# Side-chain swaps in a minibinder for a WYL domain-containing protein

Target, a WYL domain-containing protein from Gammaproteobacteria: GFSEVFYQSLTDPEGGERMLSPHALVHDGNRWHVRAYCHKRKAFRDFSLTRIKCCKYVGQDRDRADEDYAWNTMVNVVLTPHPGLTPAQRKLIENDFLMEGGEMHVECRRALLLYLLFQLNLNEDQADQRPEVIQLALKNRDEIKDLIQY

Starting binder, 84 residues: MKLLKILKKFFSDEEIKEFVKLLEKITKKAGKEKGHFFVSAFDSDDVIKFLQYIQKVQQYFEKSGGFSVEDFFYWLYFALPLLR

Below, "position" always refers to the binder, and names such as L25 to the target. The binder's second strand pairs with the target's H23, L25 and H27. Its third helix runs from P22 toward C55 and K53, and its fourth lies by W32. All structures and effects on binding come from computation, not experiment.

## Mutant 1

Problem: The swaps are H to F at position 36, F to Y at 37, F to Q at 38 and I to T at 48. True or false: this mutant is predicted to bind less tightly than the starting design.

Solution: True, far less tightly, with no reliable pose. Originally, position 37 touches D28 and Q119, 38 touches W32, and 48 rests on G1, F2, S3, P22 and Y57. Making all three more polar may cost packing, but no single swap can be blamed.

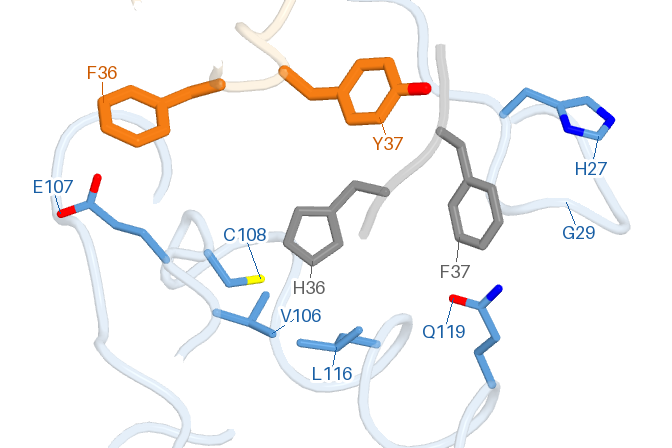
F to Y at 37 and H to F at 36, overlaid on the earlier pose near H27, L116 and Q119, with old side chains gray, new ones orange and target residues blue. These views use one predicted model apiece and draw its polar contacts as dashes; some don't hold up in repeat predictions, and the text doesn't count them.

## Mutant 2

Problem: Are Q to M at position 52, Q to V at 55 and F to I at 73 likely to harm binding?

Solution: No, they are predicted to be neutral. Positions 52 and 55 give up hydrogen bonds to the target backbone but pack along I52 to C55, while 73 still touches W32. Nonpolar contact may offset the lost bonds.

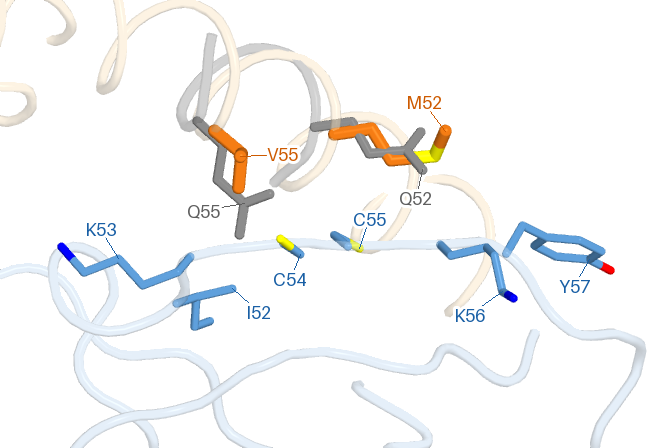
Q to V at 55 and Q to M at 52, beside I52 to C55.

## Mutant 3

Problem: True or false: F to M at position 37, L to M at 51 and L to F at 76 strengthen predicted binding.

Solution: False; it is essentially unchanged. Position 37 trades D28 and Q119 for L112, Y115 and L116, 51 adds I52, and 76 only grazes W32. These sites seem to tolerate other hydrophobic shapes.

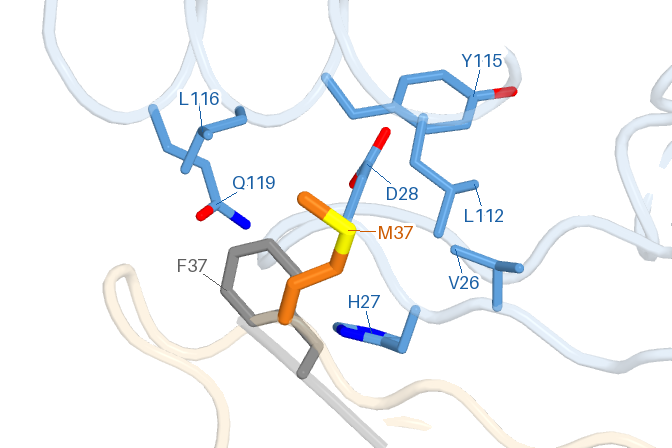
F to M at 37, near D28, L112, Y115 and L116.

## Mutant 4

Problem: Might G to L at position 35, V to D at 39 and I to Q at 48 make a weaker binder?

Solution: Yes, far weaker in the prediction, with no dependable pose. Aspartate puts a charge where valine packs on W71, glutamine makes position 48 polar, and leucine may strain the loop at 35. Their effects cannot be separated.

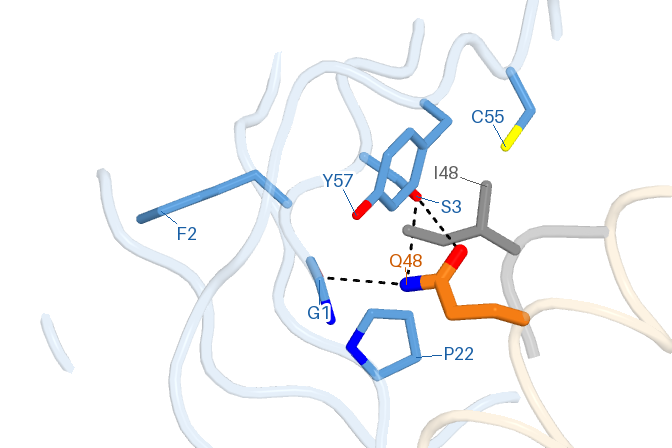
I to Q at 48, near F2, P22 and Y57.

## Mutant 5

Problem: True or false: Y to D at position 77 gives looser predicted binding than the running best.

Solution: False; binding is roughly equal. Aspartate keeps tyrosine's contact with H27 and adds hydrogen bonds to H27 and W32. These partners may explain why a charge is tolerated here.

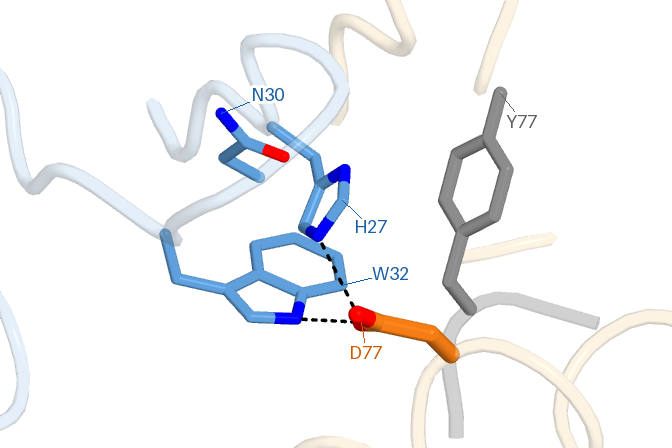
Y to D at 77, beside H27 and W32.

## Mutant 6

Problem: Is F to D at position 50 likely to harm binding?

Solution: Yes, the predicted harm is large, and no trustworthy pose remains. Phenylalanine in the third helix packs on L25, which offers a carboxylate no polar side-chain partner. The swap may also destabilize the binder's own fold.

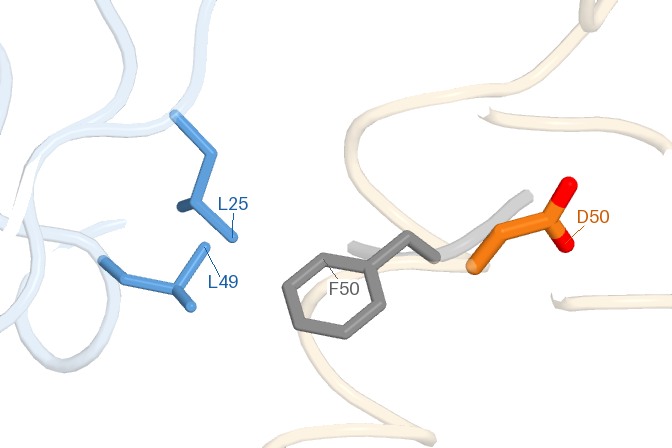
F to D at 50, near L25 and L49.

## Mutant 7

Problem: True or false: V to L at position 47 strengthens predicted binding.

Solution: True, it improves, and this becomes the running best. Valine touches P22 and L25, while leucine also reaches H23 and A24. The longer side chain probably fills the space between the binder's helix and the target's strand better.

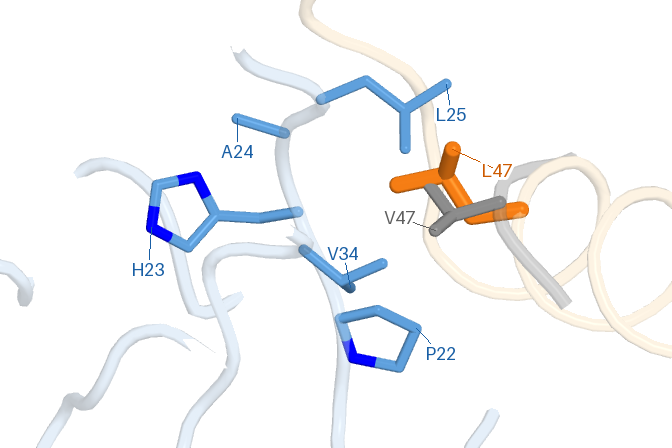
V to L at 47, against P22 to L25.

## Mutant 8

Problem: Could D to Y at position 45 make a weaker binder?

Solution: Yes, it is predicted to be weaker. Aspartate, near the start of the third helix, hydrogen-bonds to the G1 backbone. Tyrosine packs on Y57 instead, and position 44 loses P22. The ring contact apparently does not repay those losses.

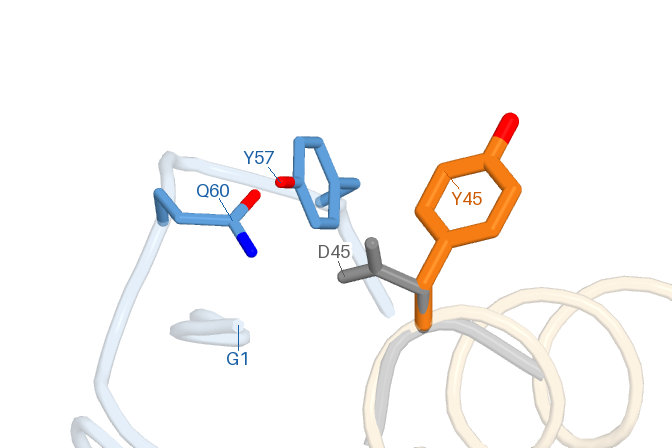
D to Y at 45, near G1 and Y57.

## Mutant 9

Problem: True or false: F to I at position 42, L to Y at 51 and Q to N at 58 leave predicted binding looser than the running best's.

Solution: True, it binds less tightly. Isoleucine adds packing on A24 and L25, and tyrosine hydrogen-bonds to the backbone of I52 to C54. However, the shorter asparagine loses T50, and position 47 loses H23 and A24. New contacts need not mean a better fit.

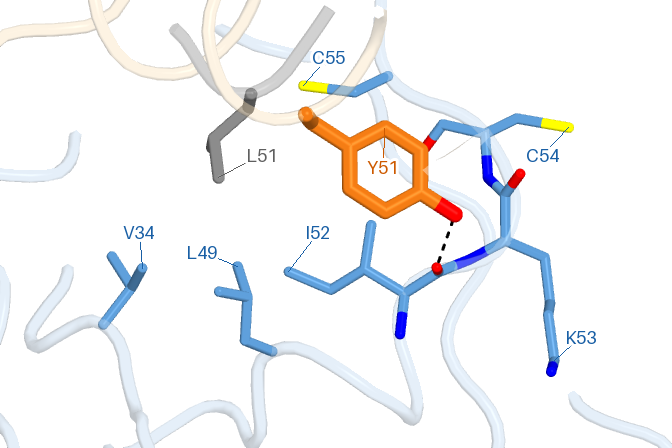
L to Y at 51, beside I52 to C55.

## Mutant 10

Problem: Are I to Q at position 48 and F to L at 73 likely to harm binding?

Solution: Yes, harm is predicted. Glutamine gains a hydrogen bond to G1 but loses F2, and leucine keeps W32 but loses L49. Reduced hydrophobic packing is a plausible cause. The pose survives, so glutamine at 48 alone probably does not explain mutant 4.

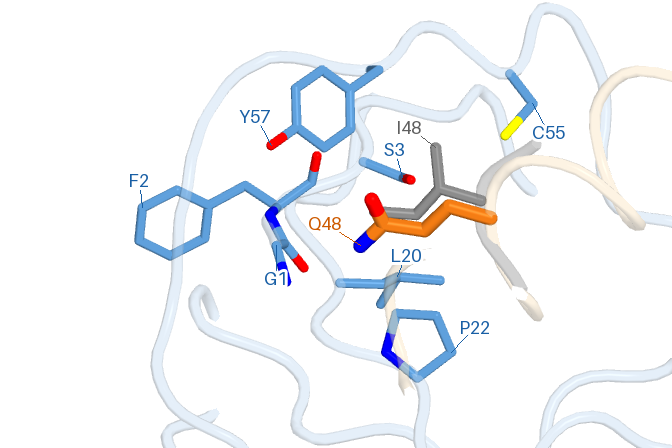
I to Q at 48, among G1, F2, S3, P22 and Y57.

## Mutant 11

Problem: True or false: F to L at position 38, A to R at 41 and F to M at 42 strengthen predicted binding.

Solution: True, it improves, and all three carry forward. Positions 38 and 42 keep their backbone bonds to H27 and H23, although 38 loses W32. Arginine reaches W71, which alanine does not. That reach may help, but its share is unknown.

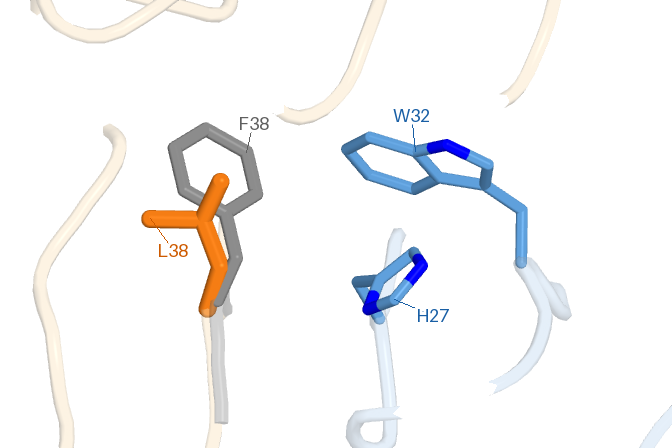
F to L at 38, near H27 and W32.

## Mutant 12

Problem: Would F to H at position 37 and E to Y at 62 make a weaker binder?

Solution: Yes, a far weaker one by prediction, with no reliable pose. Histidine brings polarity where phenylalanine now packs on D28, L112, Y115 and L116. Tyrosine cannot keep glutamate's salt bridge with K53. Either change could matter.

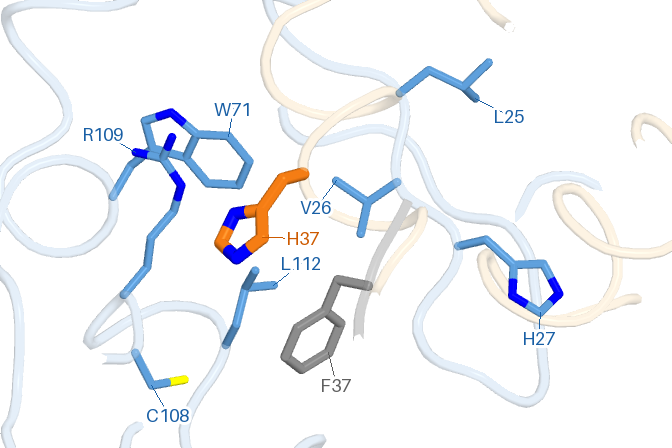
F to H at 37, overlaid on the earlier pose near V26, W71 and L112.

## Mutant 13

Problem: True or false: F to I at position 37 and S to N at 64 give looser predicted binding than the running best.

Solution: False; it binds more tightly, and both swaps are kept. Isoleucine touches the same four residues as phenylalanine, and position 64 makes no lasting contact. Arginine at 41 now forms a salt bridge with D63 and touches A65. Isoleucine favors strands and may help this one settle.

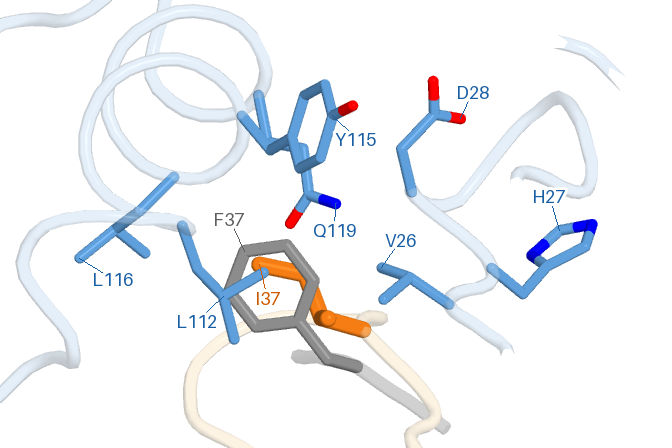
F to I at 37, against D28, L112, Y115 and L116.

## Mutant 14

Problem: Are G to K at position 31, S to A at 40, Q to M at 52 and Q to V at 55 likely to harm binding?

Solution: No, a benefit is predicted, making this the running best. Position 31 stays clear of the target, and 40 keeps its backbone bond to L25. Methionine packs on C55 without glutamine's hydrogen bond, and valine adds I52. That pair also appears in the neutral mutant 2, so the gain may depend on the accompanying swaps or earlier changes.

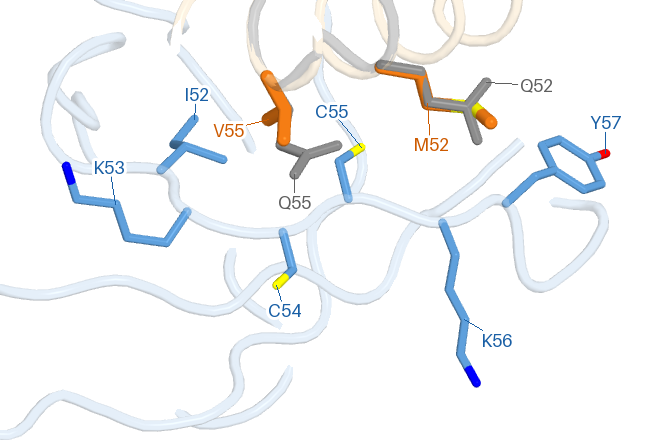
Q to V at 55 and Q to M at 52, along I52 to C55.

## Mutant 15

Problem: True or false: A to F at position 40, F to T at 73 and L to Y at 76 strengthen predicted binding.

Solution: False; it gets weaker. The ring at 40 gains packing on L25 and W32, but 73 loses W32, L49 and T50, and 76 loses W32. Positions 26 and 47 also leave L25, so the ring may crowd out its neighbors.

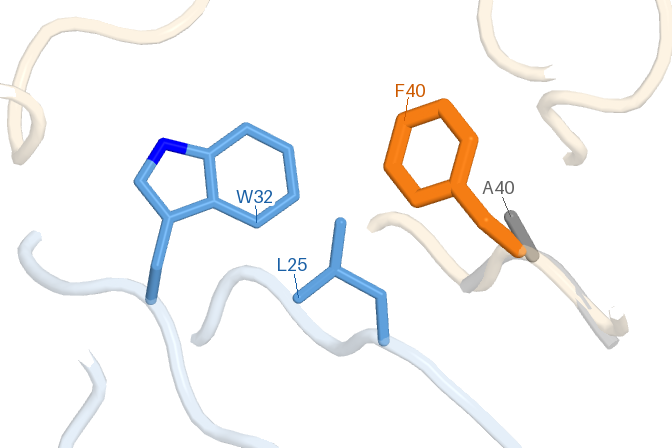
A to F at 40, by L25 and W32.

## Mutant 16

Problem: Might G to K at position 66 make a weaker binder?

Solution: Not weaker, just equivalent in the prediction. Neither residue at this loop position makes lasting target contact, which fits the lack of effect.

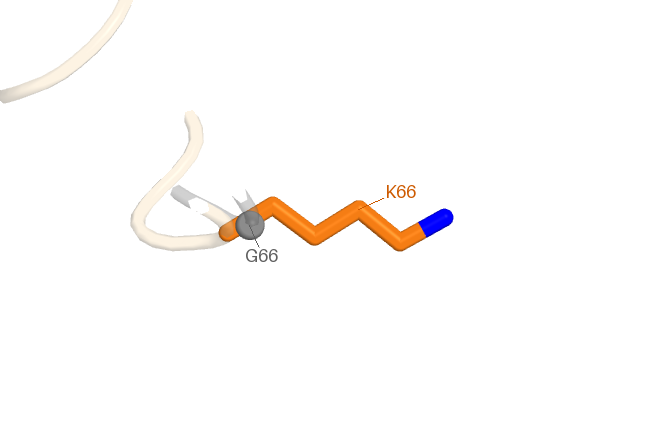
G to K at 66, with no target residue close enough to draw.

## Mutant 17

Problem: True or false: L to V at position 38 and L to Q at 47 give looser predicted binding than the running best.

Solution: True, it binds less tightly. Valine keeps the backbone bond to H27 but loses W32, which leucine touches in the running best. Glutamine gains a hydrogen bond to H23 but loses L25. One polar bond seemingly cannot replace this hydrophobic packing.

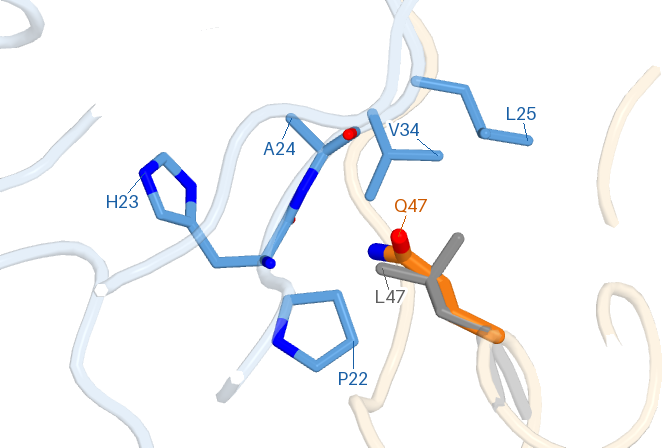
L to Q at 47, near P22 to L25.

## Mutant 18

Problem: Are K to L at position 34, I to D at 37, R to F at 41 and M to R at 42 likely to harm binding?

Solution: Yes, severe harm is predicted. Leucine adds L116, but aspartate leaves the L112, Y115 and L116 patch, and 41 loses its D63 salt bridge. The strand slips by one residue: 37, 39 and 41 pair with H27, L25 and H23 in place of 38, 40 and 42. Keeping aspartate off a hydrophobic patch may drive the slip.

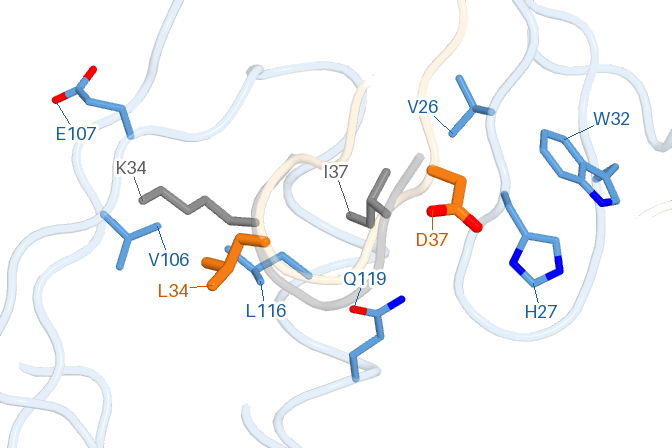
I to D at 37 and K to L at 34, near H27, W32, V106 and L116.

## The final design

Mutant 14 is best overall, with far better predicted binding than the start and a confidently modelled interface. It combines the swaps of mutants 7, 11, 13 and 14.

Final binder: MKLLKILKKFFSDEEIKEFVKLLEKITKKAKKEKGHILVARMDSDDLIKFLMYIVKVQQYFEKNGGFSVEDFFYWLYFALPLLR

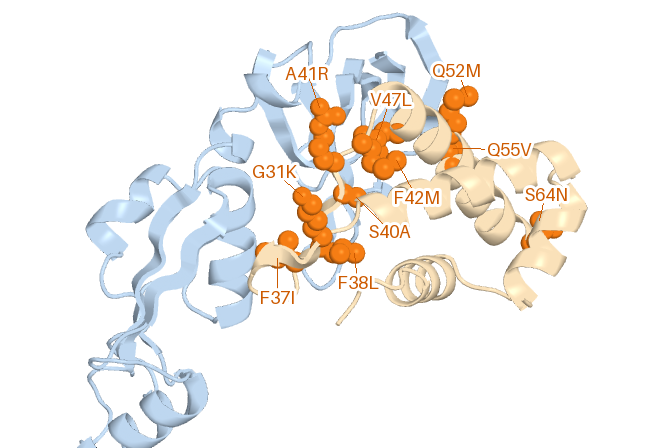
The whole final complex, with the target pale blue, the binder pale orange and side chains that differ from the start as orange spheres.

## What this target wants

The predictions favor a strand paired with H27, L25 and H23 through positions 38, 40 and 42. These backbone bonds accept several side chains, though a small one seems safest at 40. The strand's other face suits hydrophobic residues: isoleucine at 37 against L112, Y115 and L116, and valine at 39 against W71.

In the third helix, they favor leucine at 47 and phenylalanine at 50 over L25, isoleucine at 48 by F2 and Y57, and nonpolar residues at 51, 52 and 55 along I52 to C55. Hydrophobic residues at 73 and 76 cover W32. The best design also keeps polar partnerships: aspartate at 45 with G1, arginine at 41 with D63, and glutamates at 33 and 62 with R109 and K53.

The predictions argue against aspartate at 50 and tyrosine at 45. Less certainly, since these swaps come in groups, they discourage polar or charged residues at 37, 39, 47 and 48, and trading hydrophobic packing there for an extra hydrogen bond.